Engineer: The target is ribosomal protein L7/L12 from Kitasatospora, possibly just one domain: MTTYLTLVCDDIPYDVFLLDVGPSPLEVAKRFRTMTSVGLWRAKQTVTGAPPVLLFAGIEEDAARRHAEDLRAAGASVTAEPWTPGRPA

The starting nanobody, numbered sequentially, is: DVQLQASGGGSVQAGGSLRLSCVASQNLSNFNAMGWYRQVPGSQRERVALITNGEPYKAGSVEGRFTISRDNAKNSIYLQMNNLKPEDSAVYYCRAMSRGDYWGQGTQVTVSS

Folding the sequences together gives this model.
């Protein structure tokens, strides 16, 4: 097994959903802002939407897991899941 | 093409129960999350229950009186509403979400004193 075949198999995209913003929505918004290029107002608007909220679509697995852990540390309920073909877009 | 059809609403006296149903046009396993929401005129929709397919997550709501469930063989989710109160009167919507975000047409629940 060569290294390049492993890299091809490792490119499964991940989606991150906010299931509940938790007790500290501003802290969640601040962390979401640091993960994106959006301003704080848009970040706050995003994370206070009716859950679930799709925060990231089609990102790398390690990034999805790090973002989810960071948001959970601010009190949010978050899931990071592999994307599979055939799901409704 | 995702379609969600909500049903089971109606009029009930306070203290009563209702069970709402929502039928999807696709297998429920195709979605990441499904839930129930309610709305009174002039207000934003409020989530009252959520269930996911991936990492286990299930949230009931409204003082423990509302419980979401699903039946994958029937492509359906349900909302069991117990000990209903007049303030529970609203239009109830089901929702299914993946990268796409899909809503049913709503079903009216009216609770009289």
């Amino acid at each position: 097994m060569t290294t390049y075949l492993t890299l091809v198999c490792d490119d499964i995209p991940y989606d991150v959903f906010l299931l509940d913003v938790g007790p500290s929505p501003l802290e969640v918004a601040k962390r979401f802002r640091t993960m994106t290029s959006v301003g704080l107002w848009r970040a706050k608007q995003t994370v206070t939407g009716a859950p679930p909220v799709l925060l990231f679509a089609g990102i790398e697995e390690d990034a999805a897991r790090r973002h989810a852990e960071d948001l959970r540390a601010a009190g949010a309920s978050v899931t990071a899941e592999p994307w599979t073909p055939g799901r409704p877009a | 093409d995702v379609q969600l059809q909500a049903s089971g609403g109606g009029s009930v006296q306070a203290g009563g129960s209702l069970r709402l149903s929502c039928v999807a046009s696709q297998n429920l396993s195709n979605f990441n999350a499904m839930g129930w929401y309610r709305q009174v005129p002039g207000s934003q929709r409020e989530r009252v229950a959520l269930i996911t397919n991936g990492e286990p997550y299930k949230a009931g709501s409204v003082e423990g009186r509302f419980t979401i469930s699903r039946d994958n063989a029937k492509n359906s989710i349900y909302l069991q509403m117990n000990n209903l109160k007049p303030e529970d009167s609203a239009v109830y919507y089901c929702r299914a979400m993946s990268r796409g975000d899909y809503w049913g047409q709503g079903t009216q629940v009216t609770v009289s004193s």

Analyst: All structures and binding outcomes here are computed predictions, not measurements.

Engineer: The first variant puts leucine in place of the binder's Arg95, a CDR3 residue that hydrogen-bonds to the backbone of target Ala50, Pro51 and Pro52. Is it predicted to bind better?

Analyst: No, predicted far worse, with no reliable binding mode. Leucine's side chain cannot donate hydrogen bonds, so an anchor probably disappears. The starting design remains our reference.

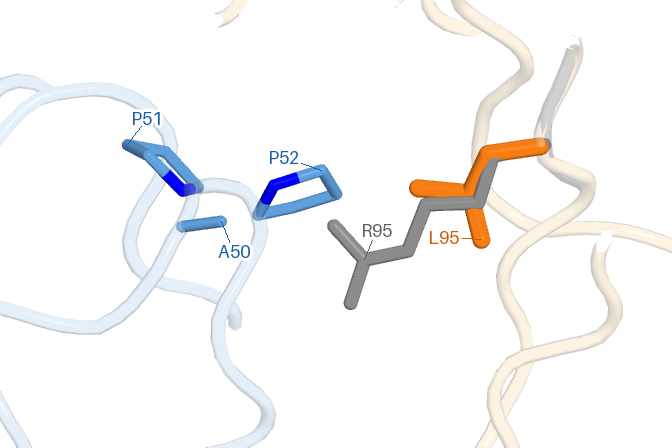
Leucine (orange) replaces Arg95 (gray) beside target Ala50, Pro51 and Pro52 (blue), overlaid on the reference pose. Dashes in these pictures mark polar contacts in a single prediction; only those that persist from model to model count as bonds in the text.

Engineer: Rate tyrosine in place of Arg95, methionine in place of Leu50 and leucine in place of Gly100. Leu50, in CDR2, touches target Leu19 and Pro52; Gly100, in CDR3, bonds backbone to backbone with target Pro88.

Analyst: Very harmful, most likely. The model cannot place this variant with confidence. Losing Arg95 might suffice, but the effects are inseparable.

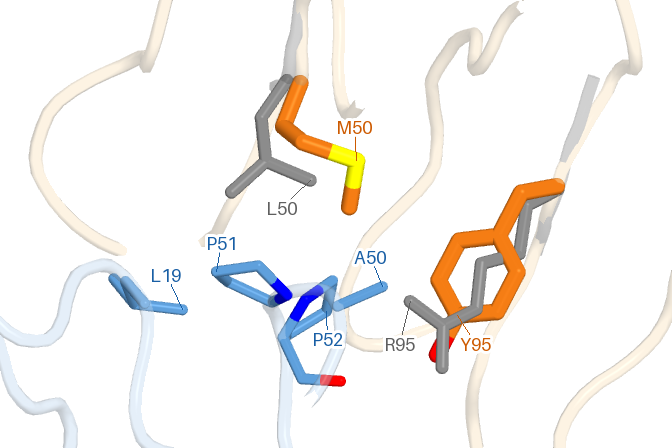
Tyr95 and Met50, overlaid on the reference pose, with target Leu19 and Ala50 to Pro52.

Engineer: Next come valine in place of Gln26, tyrosine in place of Gly54 and leucine in place of Glu55. Gln26 in CDR1 grazes target Pro88. In CDR2, Gly54 grazes target Glu81, while Glu55 salt-bridges target Arg72 and hydrogen-bonds to Thr79. Is this deleterious?

Analyst: Yes, severely, by prediction. Tyr54 meets target Glu81 and Pro82, and binder Arg47 gains a salt bridge to target Asp20. However, Val26 has no lasting contact and Leu55 only brushes target Thr79. Lost polar bonds may contribute.

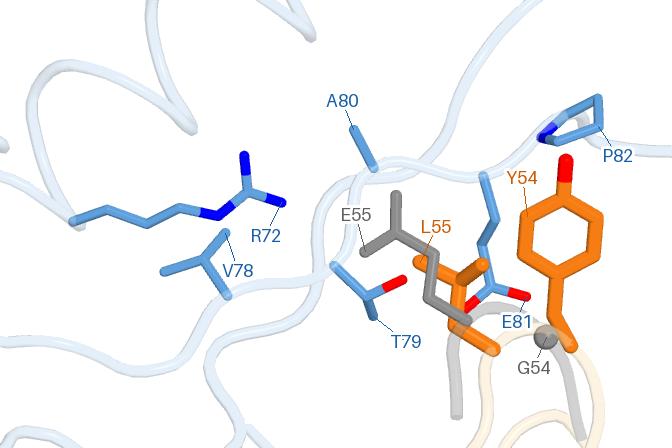
Leu55 and Tyr54 with target Arg72, Thr79, Glu81 and Pro82.

Engineer: Take aspartate in place of Leu50, arginine in place of Tyr57 and serine in place of Arg99. Tyr57, in CDR2, touches target Leu19 and Ser77. Arg99, in CDR3, salt-bridges target Asp15 and lies against Leu54, Ala57 and Trp83. Does the interaction weaken?

Analyst: Yes, the predicted weakening is large, and no dependable pose emerges. Charge on a hydrophobic patch and a lost salt bridge are both plausible causes.

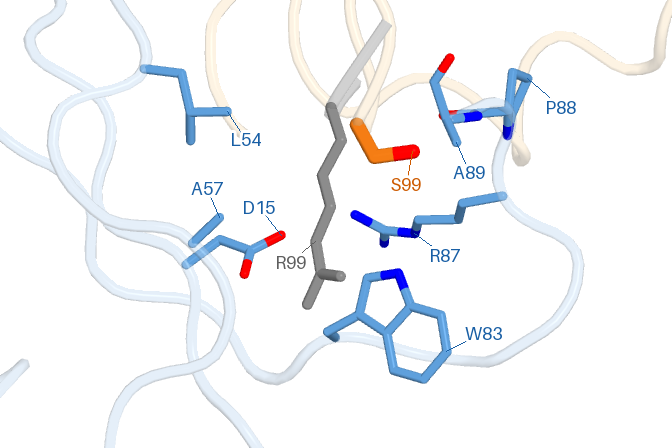
Ser99, overlaid on the reference pose, with target Asp15, Leu54, Ala57 and Trp83.

Engineer: Phe31, in CDR1, rests against target Pro88. Is glutamine in its place predicted to be better?

Analyst: No, predicted much worse, with the binder's placement uncertain. Aromatic rings suit proline, and this one may also support the loop's shape.

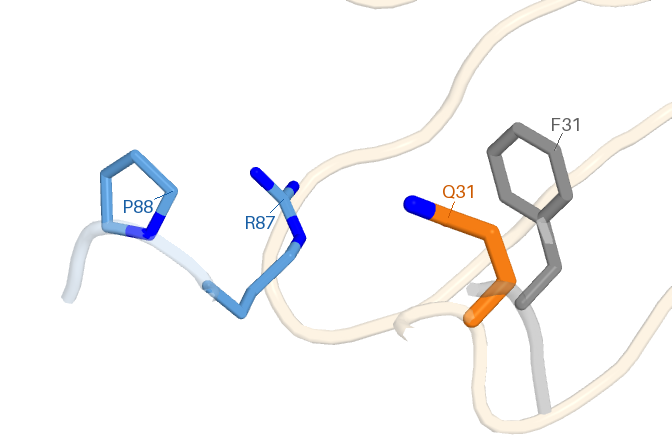
Glutamine replacing Phe31, with target Arg87 and Pro88.

Engineer: Rate asparagine alone in place of Gly100, the backbone partner of target Pro88.

Analyst: Harmful, most likely. Asn100 instead touches target Ala89 and bonds to its backbone, and binder Arg47 bridges to target Asp20. Apparently neither compensates for the close backbone pairing glycine allows.

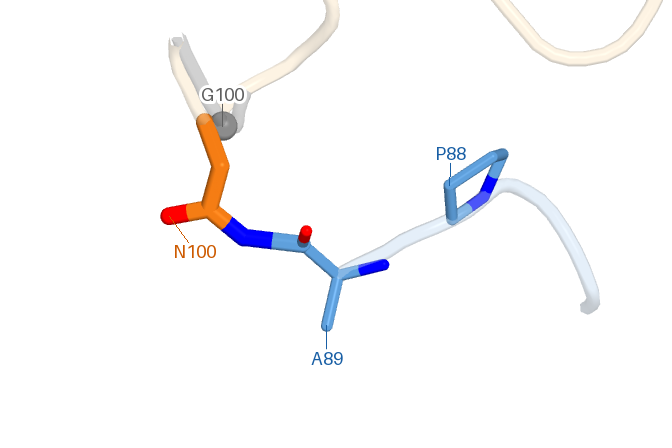
Asparagine replacing Gly100, with target Pro88 and Ala89.

Engineer: Tyr102, in CDR3, contacts target Pro88 and hydrogen-bonds to the Ala89 backbone. Is aspartate in its place deleterious?

Analyst: Yes, predicted deleterious. Asp102 makes no persistent contact, although binder Glu55 gains a backbone hydrogen bond with target Glu81. A short, charged side chain probably cannot cover the proline.

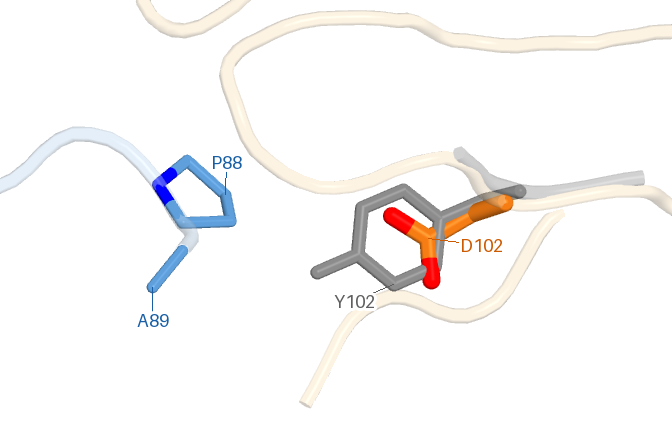
Aspartate replacing Tyr102, with target Pro88 and Ala89.

Engineer: Now try histidine in place of Gly54, near target Glu81, with leucine in place of both Arg99 and Gly100, the partners of target Asp15 and Pro88. Does binding weaken?

Analyst: Yes, greatly, in the prediction, and the pose is unresolved. Leucine cannot form the salt bridge and may crowd the backbone pairing, but no replacement is isolated.

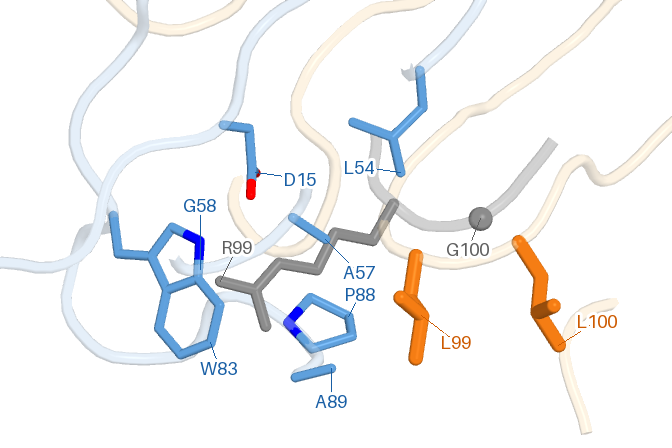
Leu99 and Leu100 with target Asp15, Trp83, Pro88 and Ala89.

Engineer: What about arginine alone in place of Tyr57, beside target Leu19 and Ser77? Is it predicted to bind better?

Analyst: No, predicted far worse, without a trustworthy pose. A long, positive side chain may be unwelcome here, next to the binder's own Arg47 at target Leu19.

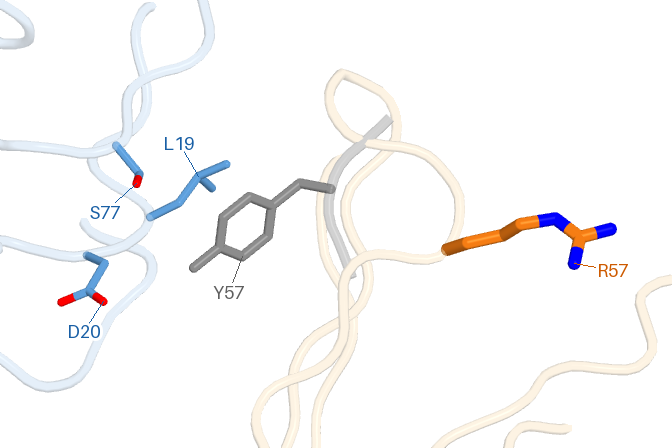
Arginine replacing Tyr57, overlaid on the reference pose, with target Leu19, Asp20 and Ser77.

Engineer: Rate leucine in place of CDR3's Ser98, which touches target Pro88 and hydrogen-bonds to its backbone.

Analyst: Very harmful, most likely; the modelled binder finds no settled position. Leucine lacks the hydroxyl and is probably too large.

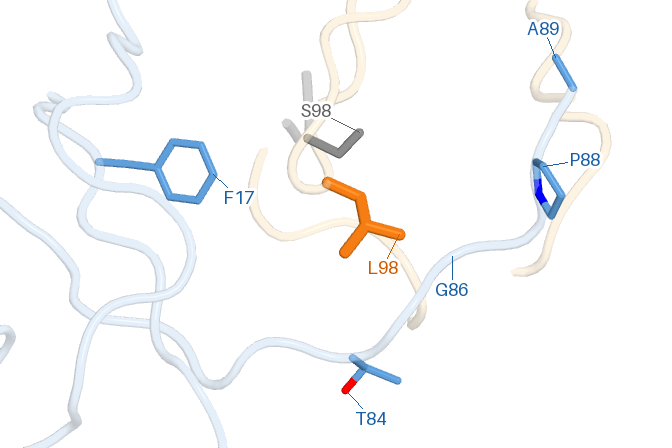
Leucine replacing Ser98, with target Phe17, Pro88 and Ala89.

Engineer: Consider threonine in place of Ser29, leucine in place of Asn30 and phenylalanine in place of Tyr102. In CDR1, Ser29 brushes target Arg87 and Asn30 touches Pro88; Tyr102 contacts target Pro88 and Ala89. Is this deleterious?

Analyst: No, it is predicted to be advantageous, and becomes the reference. Thr29 still brushes target Arg87, while Leu30 touches Pro88 and adds a backbone hydrogen bond with Arg87. Phe102 keeps the proline contact without the Ala89 bond. More hydrophobic surroundings may suit the proline, though the credit is shared.

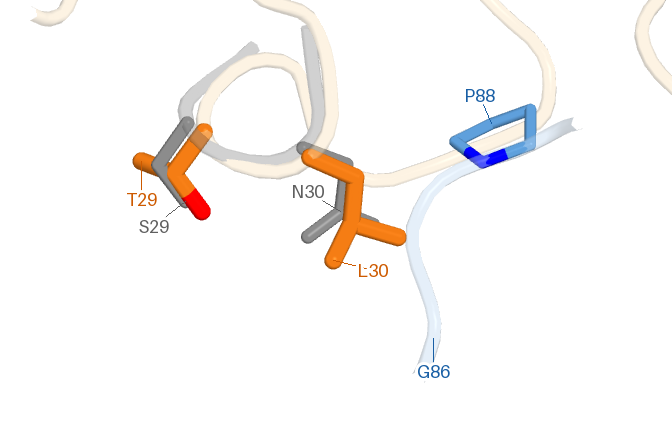
Leu30 and Thr29 with target Gly86 and Pro88.

Engineer: Next are isoleucine in place of Leu50, aspartate in place of Tyr57 and isoleucine in place of Met97. Leu50 touches target Pro52, Tyr57 touches target Leu19 and Ser77, and CDR3's Met97 spans target Phe17, Pro52, Val53 and Leu54. Does the interaction weaken?

Analyst: Yes, it is predicted to weaken. Ile50 keeps its contact, Asp57 disengages, and Ile97 reaches only target Phe17 and Pro52. Binder Glu55 loses its salt bridge, while Arg99 picks up target Ala89. Methionine's longer reach may be missed.

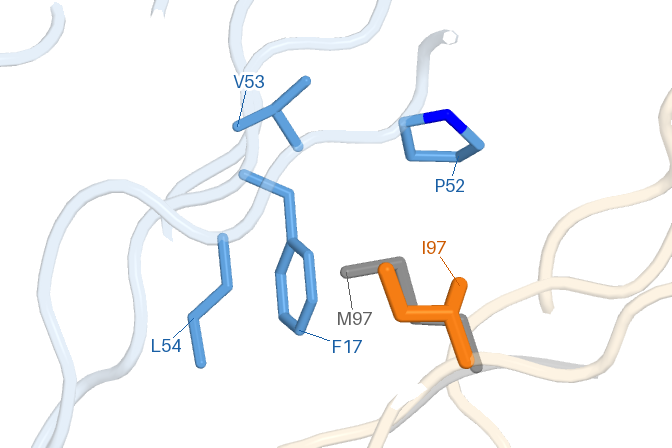
Isoleucine replacing Met97, with target Phe17, Pro52, Val53 and Leu54.

Engineer: Leu30 now contacts target Arg87 and Pro88. Is valine in its place predicted to be better?

Analyst: No, predicted comparable, so leucine stays. Val30 retains the proline contact without the Arg87 bond, suggesting that bond matters little.

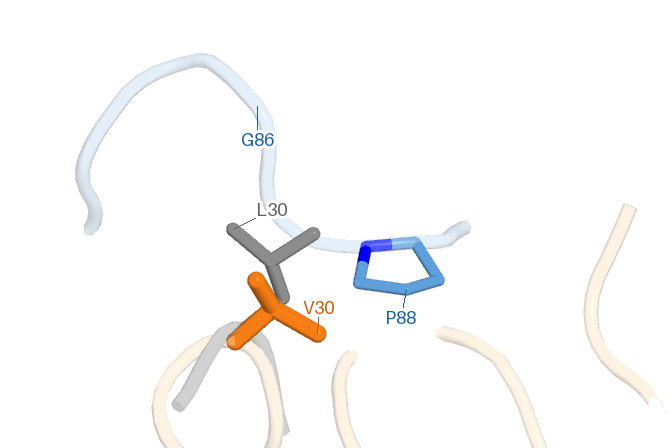
Valine replacing Leu30, with target Gly86 and Pro88.

Engineer: Rate glutamine in place of Tyr57, the neighbor of target Leu19 and Ser77.

Analyst: Neutral, most likely, and tyrosine stays. Gln57 has no stable contact, and binder Glu55 loses its bridge to target Arg72. Both seem dispensable, so arginine's earlier penalty probably reflects what it introduced.

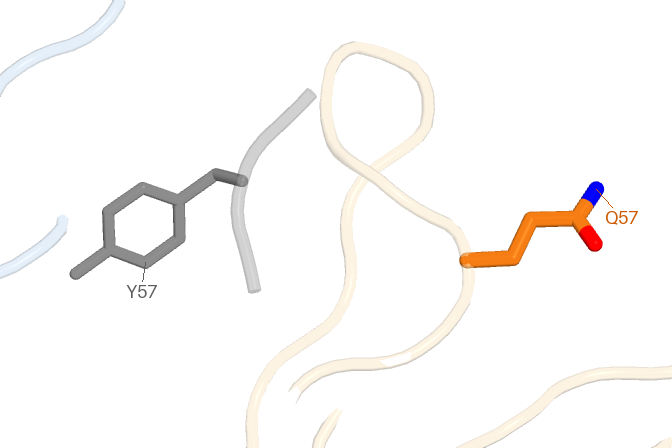
Glutamine replacing Tyr57, with the old binder overlaid on the new pose and no target residue near enough to draw.

Engineer: Thr52, in CDR2, touches target Leu19. Is leucine in its place deleterious?

Analyst: No, it is predicted to help, and joins the reference. Leu52 keeps that contact, plausibly as a better hydrophobic match. Binder Arg47 now salt-bridges target Asp20, binder Tyr57 hydrogen-bonds to that aspartate, and binder Asn53 bonds to target Glu81. The bridge from binder Glu55 disappears.

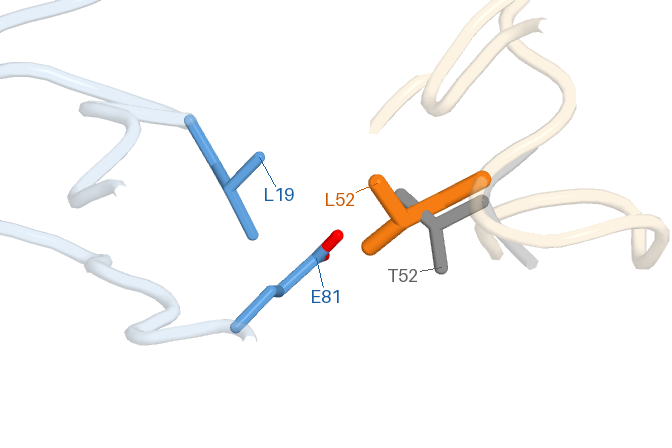
Leucine replacing Thr52, with target Leu19 and Glu81.

Engineer: Does tyrosine in place of Gly100, paired with the target's Pro88 backbone, weaken the interaction?

Analyst: Yes, sharply, by prediction. Tyr100 holds no contact, and binder Val2 and Ser98 also release target Pro88. The ring probably displaces the target's tail.

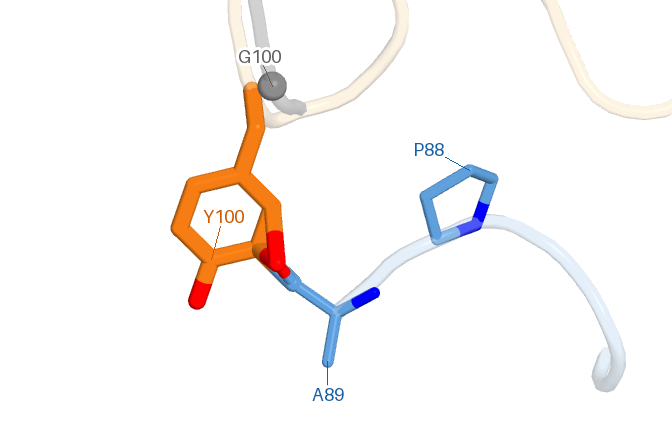
Tyrosine replacing Gly100, with target Pro88 and Ala89.

Engineer: Take serine in place of Phe31, isoleucine in place of Leu52 and lysine in place of Arg95. Those residues meet target Pro88, Leu19 and the Ala50 to Pro52 backbone, respectively. Is this predicted to bind better?

Analyst: No, predicted far worse, with no convincing complex. Lysine keeps the charge but lacks arginine's forked hydrogen-bonding head, though losing Phe31 could be enough.

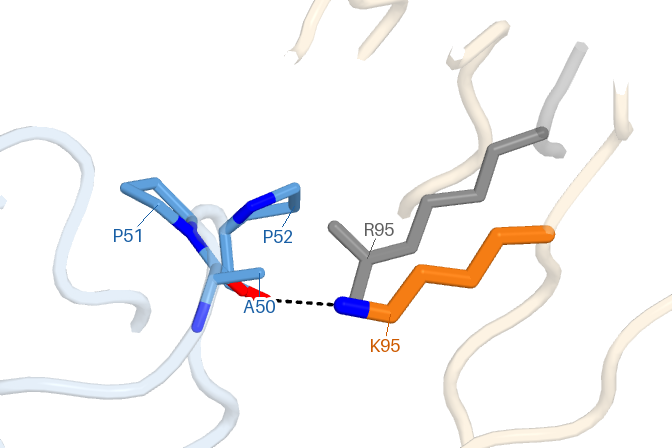
Lysine replacing Arg95, with target Ala50, Pro51 and Pro52.

Engineer: Rate tryptophan in place of Ser98, which bonds to the target's Pro88 backbone.

Analyst: Very harmful, most likely, and the pose is doubtful. As with leucine, a bulky side chain seems not to fit.

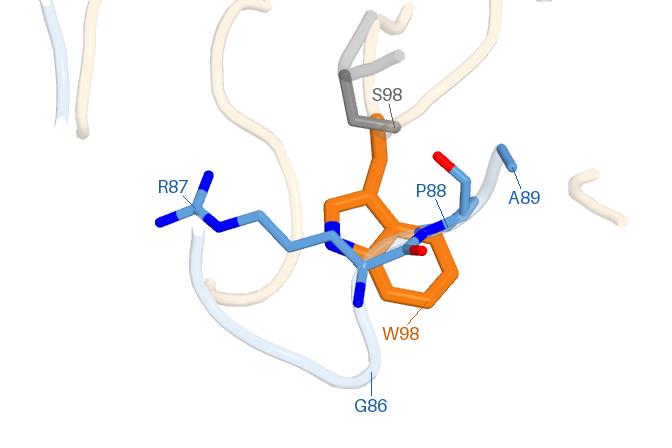
Tryptophan replacing Ser98, overlaid on the reference pose, with target Gly86 to Ala89.

Engineer: Is histidine in place of Gly100, again at target Pro88, deleterious?

Analyst: Yes, strongly, by prediction. Like asparagine, it touches and bonds to target Ala89 instead. Binder Val2 loses target Pro88, and binder Met97 loses target Val53 and Leu54, suggesting the added bulk shifts the interface.

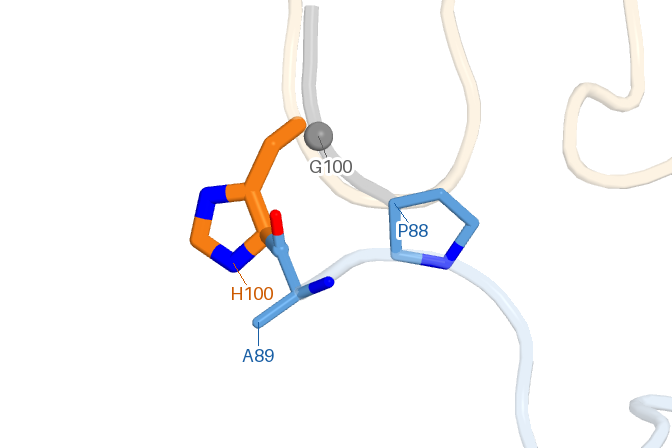
Histidine replacing Gly100, with target Pro88 and Ala89.

Engineer: Which design comes out best overall?

Analyst: The one carrying Thr29, Leu30, Leu52 and Phe102, predicted to bind far better than the start, with a confidently modelled interface: DVQLQASGGGSVQAGGSLRLSCVASQNLTLFNAMGWYRQVPGSQRERVALILNGEPYKAGSVEGRFTISRDNAKNSIYLQMNNLKPEDSAVYYCRAMSRGDFWGQGTQVTVSS

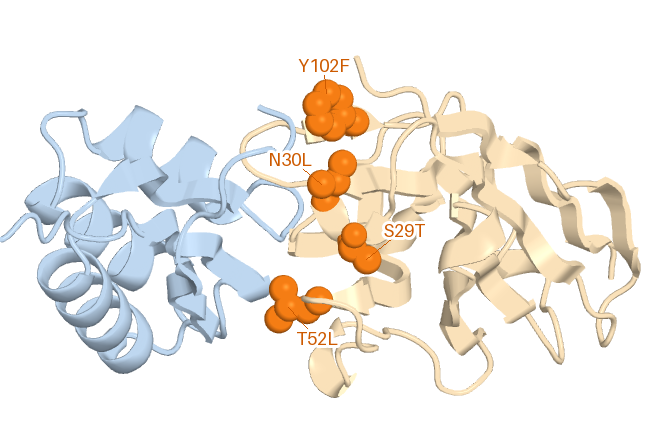
The final complex, with the target pale blue, the binder pale orange and changed side chains as orange spheres.

Engineer: What does this target want from a binder?

Analyst: The predictions favor enclosing target Pro88 with aromatic rings at binder positions 31 and 102, leucine or valine at 30, a small hydrogen-bonding serine at 98 and glycine at 100. They also favor Arg95 against the target's Ala50 to Pro52 backbone, and Leu52 against target Leu19.

Binder Met97, over the hydrophobic patch at target Phe17, and Arg99, paired with target Asp15, look worth keeping, although neither is replaced alone. The predictions argue against bulk at binder positions 98 and 100, arginine at 57, and trading the rings at 31 or 102 for polar side chains.